The target is a WGR domain-containing protein from Chromatiaceae.

Target sequence: MYSWIQTEKSLYYQAHLIKDLFGDWTLVSSWGSIDARRGRVRTTGVSSYEAGLERIKAIDRRRRQHGYQCVQGLSTSPTGEKRR

Starting nanobody, numbered sequentially along the chain: QVQLQESGGGLVMTGGSLRLSCAVSGRSLDELNMAWFRQAPGKEREFVSGMLPGSDFSYSADSVKDRFTISRDKTKNTVYLQMNSLKPEDTAVYYCAASPSQFITALRRPEEYDYWGQGTQVTVSS

Folding the sequences together gives this model.
């Protein structure tokens, strides 16, 4: 699970890269207000795990351009936090 | 299986503080969305505060956001709820809950949680 937060606006964006029982990769995304009871959800097929990771990196670049910070996944300082 | 054990509830005066604890066994806190819920007599269980797995990010209901703080201790595999400036309307049974993977807005709903503690009573007197 990858999570981005826009603190000033209280907004979230989350993405989950899932492999189904048939070996097909899907990217499940959700976004909205942190304070809302529901957010929007989108499911998108991706051709491979690597294509899914490229989509995640593109999401990260775009979310950072809009004032989001990654709080879970790629930007959680994997060398420092994973080893503890 | 995941097991949750709350402690730290009790009777406190208005304006006082309590710290609730939730000891987690069977799985690491780094794998779980952790949340606190509460239920007052005759009311539905409501979201209080939550924390994402493997992250210091936390979120709280508006009614408690300036007074309650969720935190964790990874070495003890324990989640805390620090409750300050307590009011009589905070009187409830407080529950610790855990879910493996969910989006943030789903985690405000009690039906989205797989594991629950037994609850601990908090009573705030005038």
């Amino acid at each position: 699970m990858y999570s981005w937060i826009q603190t000033e606006k209280s907004l979230y964006y989350q993405a989950h890269l899932i492999k189904d029982l048939f070996g097909d990769w899907t990217l499940v995304s959700s976004w909205g207000s942190i304070d809302a009871r529901r957010g929007r959800v989108r499911t998108t097929g991706v051709s491979s795990y690597e294509a899914g990771l490229e989509r995640i990196k593109a999401i990260d670049r775009r979310r950072r351009q809009h004032g989001y910070q990654c709080v879970q996944g790629l930007s959680t300082s994997p060398t420092g936090e994973k080893r503890r | 299986q995941v097991q949750l054990q709350e402690s730290g509830g009790g009777l406190v005066m208005t304006g006082g503080s309590l710290r609730l604890s939730c000891a987690v066994s069977g799985r690491s806190l780094d794998e779980l969305n952790m949340a606190w819920f509460r239920q007052a007599p005759g009311k539905e269980r409501e979201f209080v505060s939550g924390m994402l797995p493997g992250s210091d990010f936390s979120y709280s209901a508006d009614s408690v956001k300036d007074r309650f703080t969720i935190s964790r201790d990874k070495t003890k595999n324990t989640v805390y709820l620090q409750m300050n400036s307590l009011k009589p309307e905070d009187t409830a049974v407080y529950y610790c809950a855990a879910s493996p993977s969910q989006f943030i807005t789903a985690l405000r709903r009690p039906e989205e949680y797989d594991y629950w503690g037994q609850g601990t009573q908090v009573t705030v007197s005038s």

Nothing here comes from a binding measurement; every structure and effect is a prediction.

The verdict on the first replacement, L52H, was sharply reduced predicted binding. L52, in the binder's CDR2, had only grazed the target's S3, Q14, V71 and Q72, and with histidine there the complex could not be modelled with confidence. A rigid, polar ring may have suited that spot less well than leucine, but there were no reliable new contacts to inspect. The starting nanobody remained the template, the best design so far and the base for the next replacement.

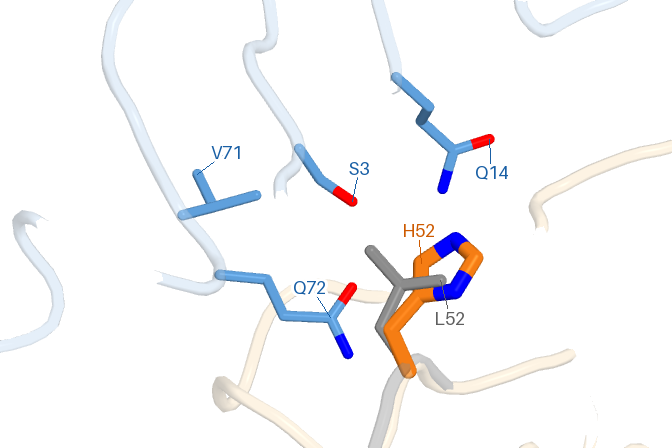
L52H laid onto the earlier design's pose, with the old side chain gray, the new one orange and the target's S3, Q14, V71 and Q72 blue. Throughout, dashed lines are the polar contacts of just the one model drawn; the text counts only contacts that most of the models share.

Annotation for L52F: strongly affinity-reducing in the prediction. Leucine's light contacts again gave way to an unreliable binding arrangement. Since phenylalanine is hydrophobic, polarity alone could not account for both results. More likely, the space beside the target's V71 and Q72 could not take a flat ring. L52 stayed.

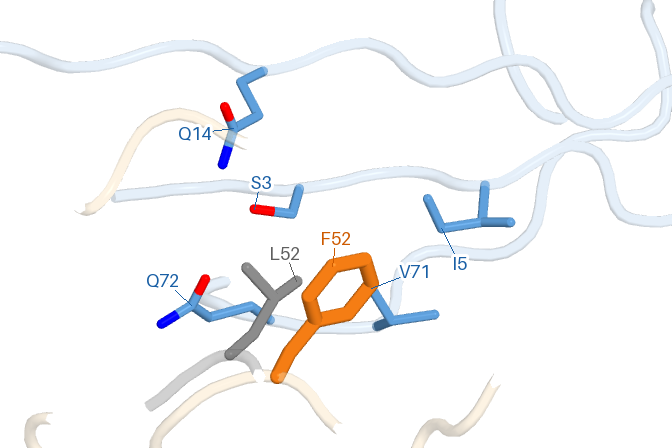
L52F with the target's S3, I5, Q14, V71 and Q72.

Honestly, the F57W mutant looked like an improvement in predicted binding. F57 in CDR2 had rested against the target's I5 and V71, and tryptophan kept both while also reaching I34. Its larger ring system plausibly covered more of this hydrophobic patch.

Other contacts changed too. The binder's Y59 gained a hydrogen bond to the target's D35, and its Q102 gained contact with M1 and a backbone hydrogen bond to Q14. A like-charge approach between the binder's D62 and the target's D35 disappeared, while the binder's P53 and F103 stopped pressing against Q72 and Q14, respectively. The benefit may therefore have extended beyond the ring itself. F57W went into the template.

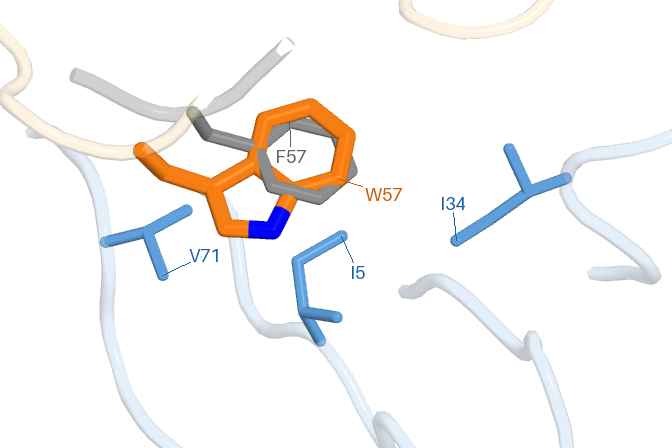
F57W with the target's I5, I34 and V71.

The verdict on S55T was weaker computed binding. S55 in CDR2 hydrogen-bonded to the backbone of the target's V71, and threonine did the same, so the contacts did not explain the loss. Its extra methyl group may have been awkward in the loop. Serine was kept.

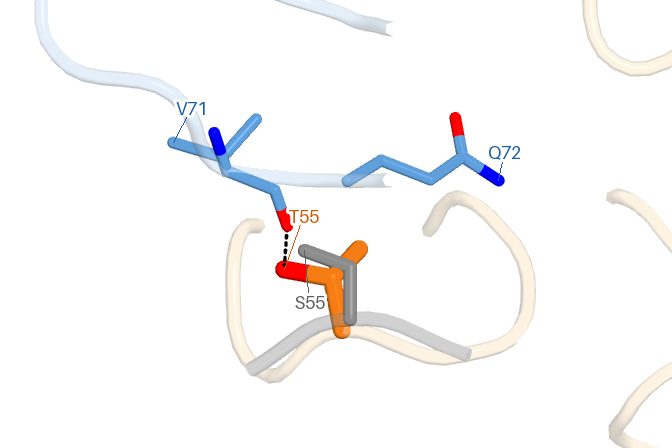
S55T with the target's V71 and Q72.

Annotation for T105V: predicted to be heavily affinity-reducing. In the template, T105 in CDR3 lay against the target's Y12. Valine kept that contact and added one with the target's R38. The two side chains are similar in size, but valine has a methyl in place of the hydroxyl, and that nonpolar bulk may have sat poorly beside the arginine-bearing loop. The replacement was dropped.

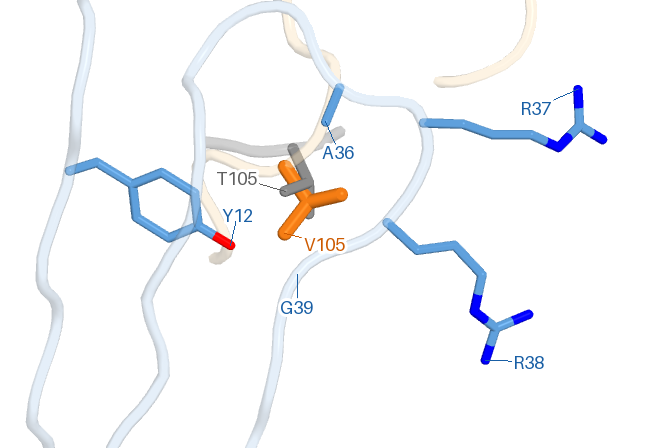
T105V with the target's Y12, A36, R37, R38 and G39.

Honestly, the T105A mutant looked like a step forward for modelled affinity. Alanine only brushed the target's Y12, where threonine had made firm contact. It lacks a hydroxyl just as valine does, so losing that group could not by itself explain the previous design. A reading that fits both is that the site was cramped, tolerating a branched side chain with a polar tip but preferring no branch at all. T105A joined F57W in the template.

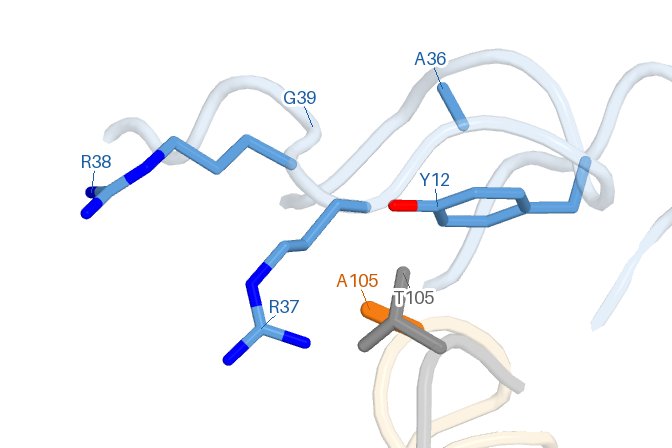
T105A with the target's Y12, A36, R37, R38 and G39.

The verdict on F103L was essentially unchanged predicted binding. F103 in CDR3 leaned on the target's M1 and H16, whereas leucine made only glancing contact with M1 and Q14. The aromatic ring thus seemed dispensable, at least with another sizeable hydrophobic side chain in its place. With nothing gained, the template kept F103.

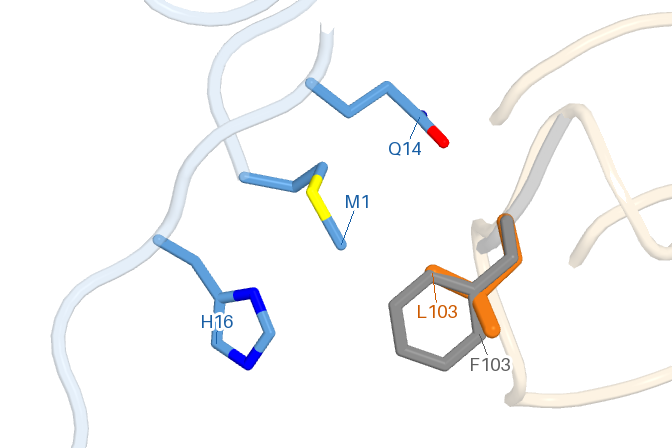
F103L with the target's M1, Q14 and H16.

Annotation for N33M: affinity-enhancing, as computed. Neither asparagine nor methionine at this CDR1 position made lasting contact with the target. Elsewhere, the binder's Y59 settled against the target's S10, and its D62 came near D35 again. The binder also lost hydrogen bonds from Q102 to the target's Q72 and from R108 to the backbone of the target's D35.

That mixed set of changes did not explain the gain. Methionine might have supported the binding loops from within the nanobody, though that is only a guess. N33M was carried forward alongside F57W and T105A.

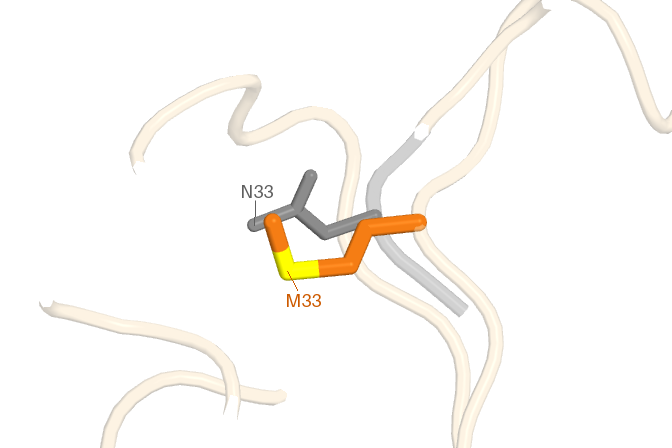
N33M, with no target residue close enough to be drawn.

Honestly, the E112S mutant looked like a wash in the predictions. This CDR3 position had no persistent contact with the target as either glutamate or serine. Shortening the side chain and removing its charge apparently cost the interface nothing, and the template was left alone.

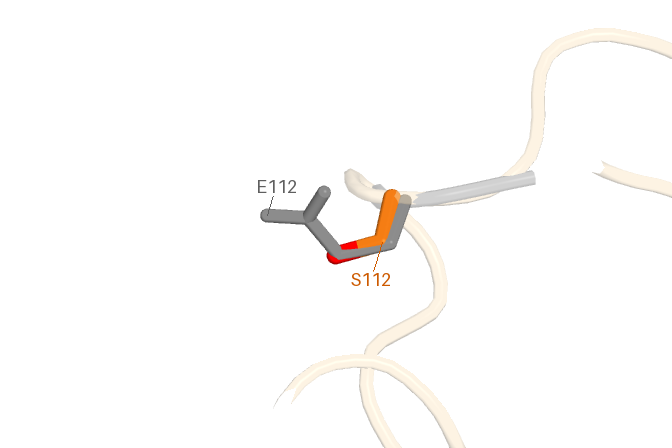
E112S, with no target residue close enough to be drawn.

The verdict on E111F was about the same modelled binding. The binder shifted its position on the target, but phenylalanine found no stable partner there, just as the CDR3 glutamate had found none. A large hydrophobic group presumably had nothing to cover from this position, and it was not adopted.

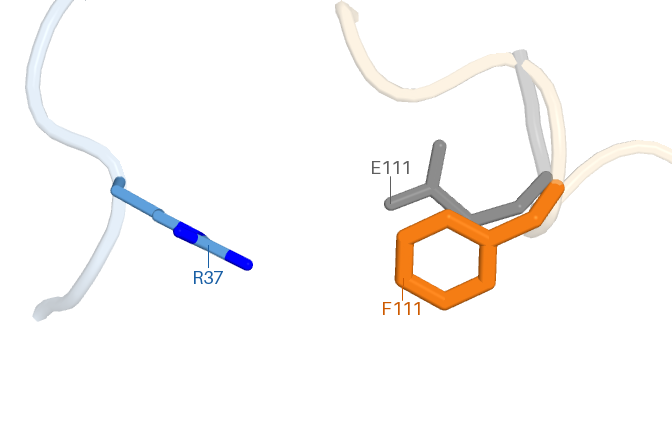
E111F with the target's R37.

Annotation for E111D: affinity-neutral by prediction. Aspartate preserved the negative charge on a shorter side chain. Although the target's R37 was in the neighborhood, neither acidic residue formed a steady salt bridge or any other regular contact with the target. E111 stayed.

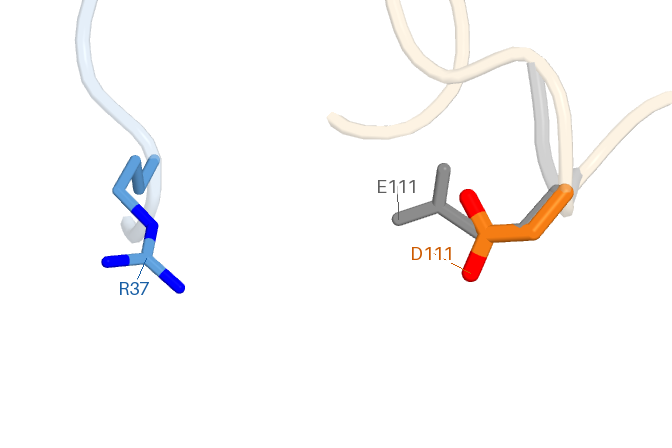
E111D with the target's R37.

Honestly, the E111L mutant looked no better or worse in computed affinity. Leucine, like glutamate, did not engage the target, and the binder's R108 regained its hydrogen bond to the backbone of the target's D35 without evident benefit. With acidic, aromatic and aliphatic residues all faring alike, position 111 appeared to contribute little. The template did not change.

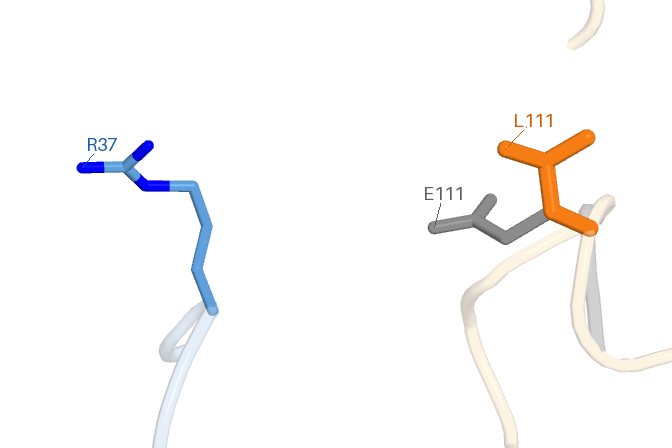
E111L with the target's R37.

The verdict on S55Y was a drop in predicted binding. Tyrosine lay across the target's V71 and Q72 and hydrogen-bonded to the backbone of G73, but gave up serine's bond to the backbone of V71. Losing that bond could not be the whole story at this position, because threonine had kept it and also done worse. Both designs suggested that the site preferred a small side chain, so S55 was retained.

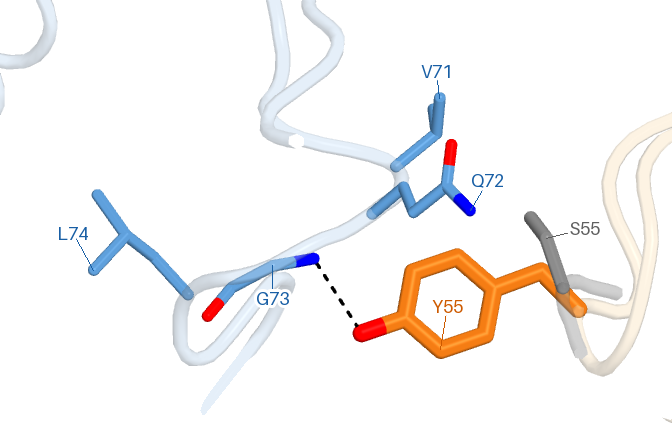
S55Y with the target's V71, Q72, G73 and L74.

Annotation for Q102K: expected to be affinity-neutral. Glutamine and lysine at this CDR3 position both rested on the target's M1 and made a backbone hydrogen bond to its Q14. A main-chain bond can survive a change of side chain, and both residues offer a flexible carbon stretch for contact with methionine, which probably explained the tolerance. Q102 remained in the template.

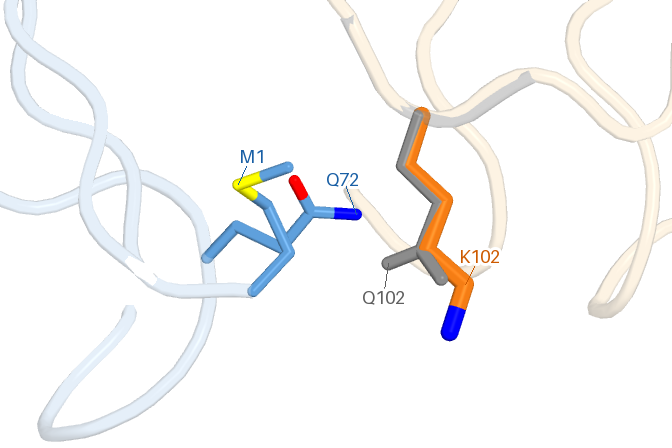
Q102K with the target's M1 and Q72.

Honestly, the I104K mutant looked like a big step backward for predicted affinity. I104 in CDR3 had nestled against the target's Y12, Q14 and I34 and made a backbone hydrogen bond to Q14. With lysine, no trustworthy model of the complex emerged. The likely trouble was putting a charge into a largely nonpolar contact, where it would shed water without gaining an acidic partner. Isoleucine stayed.

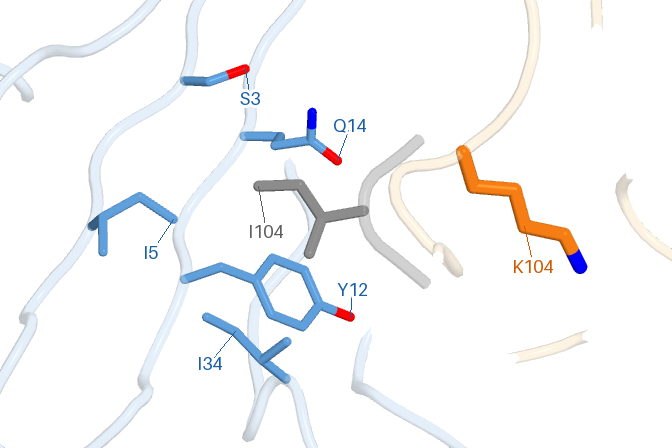
I104K laid onto the earlier design's pose, with the target's S3, I5, Y12, Q14 and I34.

The verdict on Y59Q was reduced binding in the model. Y59 in CDR2 had hydrogen-bonded to the target's S10 and D35 while lying against both of them and I34. Glutamine preserved only the I34 contact and the hydrogen bond to D35. Meanwhile, the binder's R108 lost contact with the target's I34 but gained a bond to the backbone of D35, and the binder's D62 no longer approached D35. Tyrosine's combination of a broad ring and a hydroxyl seemed to serve this partly polar surface better, and it was kept.

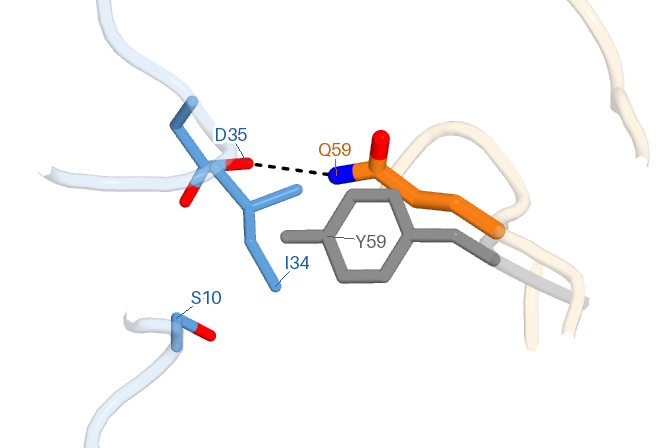
Y59Q with the target's S10, I34 and D35.

Annotation for F103P: severely affinity-reducing, by computation. Proline lost phenylalanine's contacts with the target's M1 and H16 and merely skimmed Q14. The binder's Y59 also stopped resting on the target's S10, while its R108 gained the backbone bond to D35 and its D62 ceased to crowd that aspartate.

Leucine had given up the ring contacts without penalty, so their loss was an unlikely explanation. Proline restricts the backbone and has no amide hydrogen, and it may have distorted CDR3 between the binder's Q102 and I104, both of which made backbone hydrogen bonds to the target's Q14. It was not carried forward.

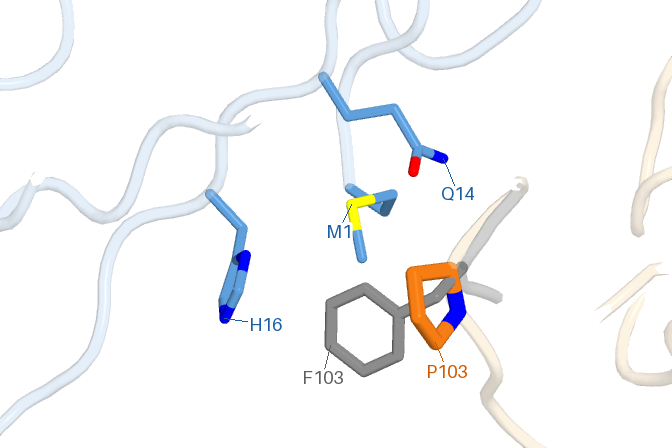
F103P with the target's M1, Q14 and H16.

The best design overall carried N33M, F57W and T105A. Its predicted binding was far better than that of the starting nanobody, and its interface was modelled with confidence.

Final sequence: QVQLQESGGGLVMTGGSLRLSCAVSGRSLDELMMAWFRQAPGKEREFVSGMLPGSDWSYSADSVKDRFTISRDKTKNTVYLQMNSLKPEDTAVYYCAASPSQFIAALRRPEEYDYWGQGTQVTVSS

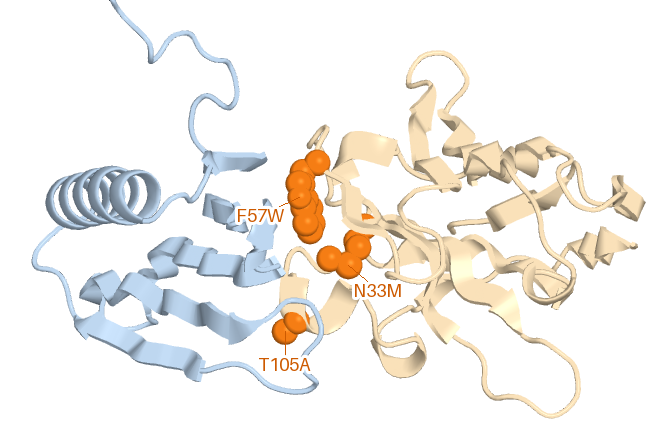
The whole final complex, with the target pale blue, the binder pale orange and the side chains changed by N33M, F57W and T105A as orange spheres.

For this target, the predictions favored an interface carried by CDR2 and CDR3, with hydrophobic side chains gathered around the target's I34. On the binder, that meant tryptophan at 57 to span the target's I5, I34 and V71, isoleucine at 104 against Y12, Q14 and I34, and tyrosine at 59 to bridge S10 and D35. Binder position 103 accepted phenylalanine or leucine, and methionine at 33 helped without touching the target.

Elsewhere the predictions favored modest side chains on the binder: leucine at 52 beside the target's Q72, serine at 55 bonding to the backbone of V71, and alanine at 105. The binder's R108 formed a salt bridge with the target's D35, and its P53 and R109 hydrogen-bonded to Q72 and R37, though none of these binder residues was replaced to test its worth.

The replacements to avoid, by these predictions, were rings at binder position 52, larger residues at 55, glutamine at 59, proline at 103, lysine at 104 and valine at 105. Those tried at 102, 111 and 112 made little difference. Extra contact was no guarantee of better predicted binding, and small side chains appeared to matter in some places as much as large ones did in others.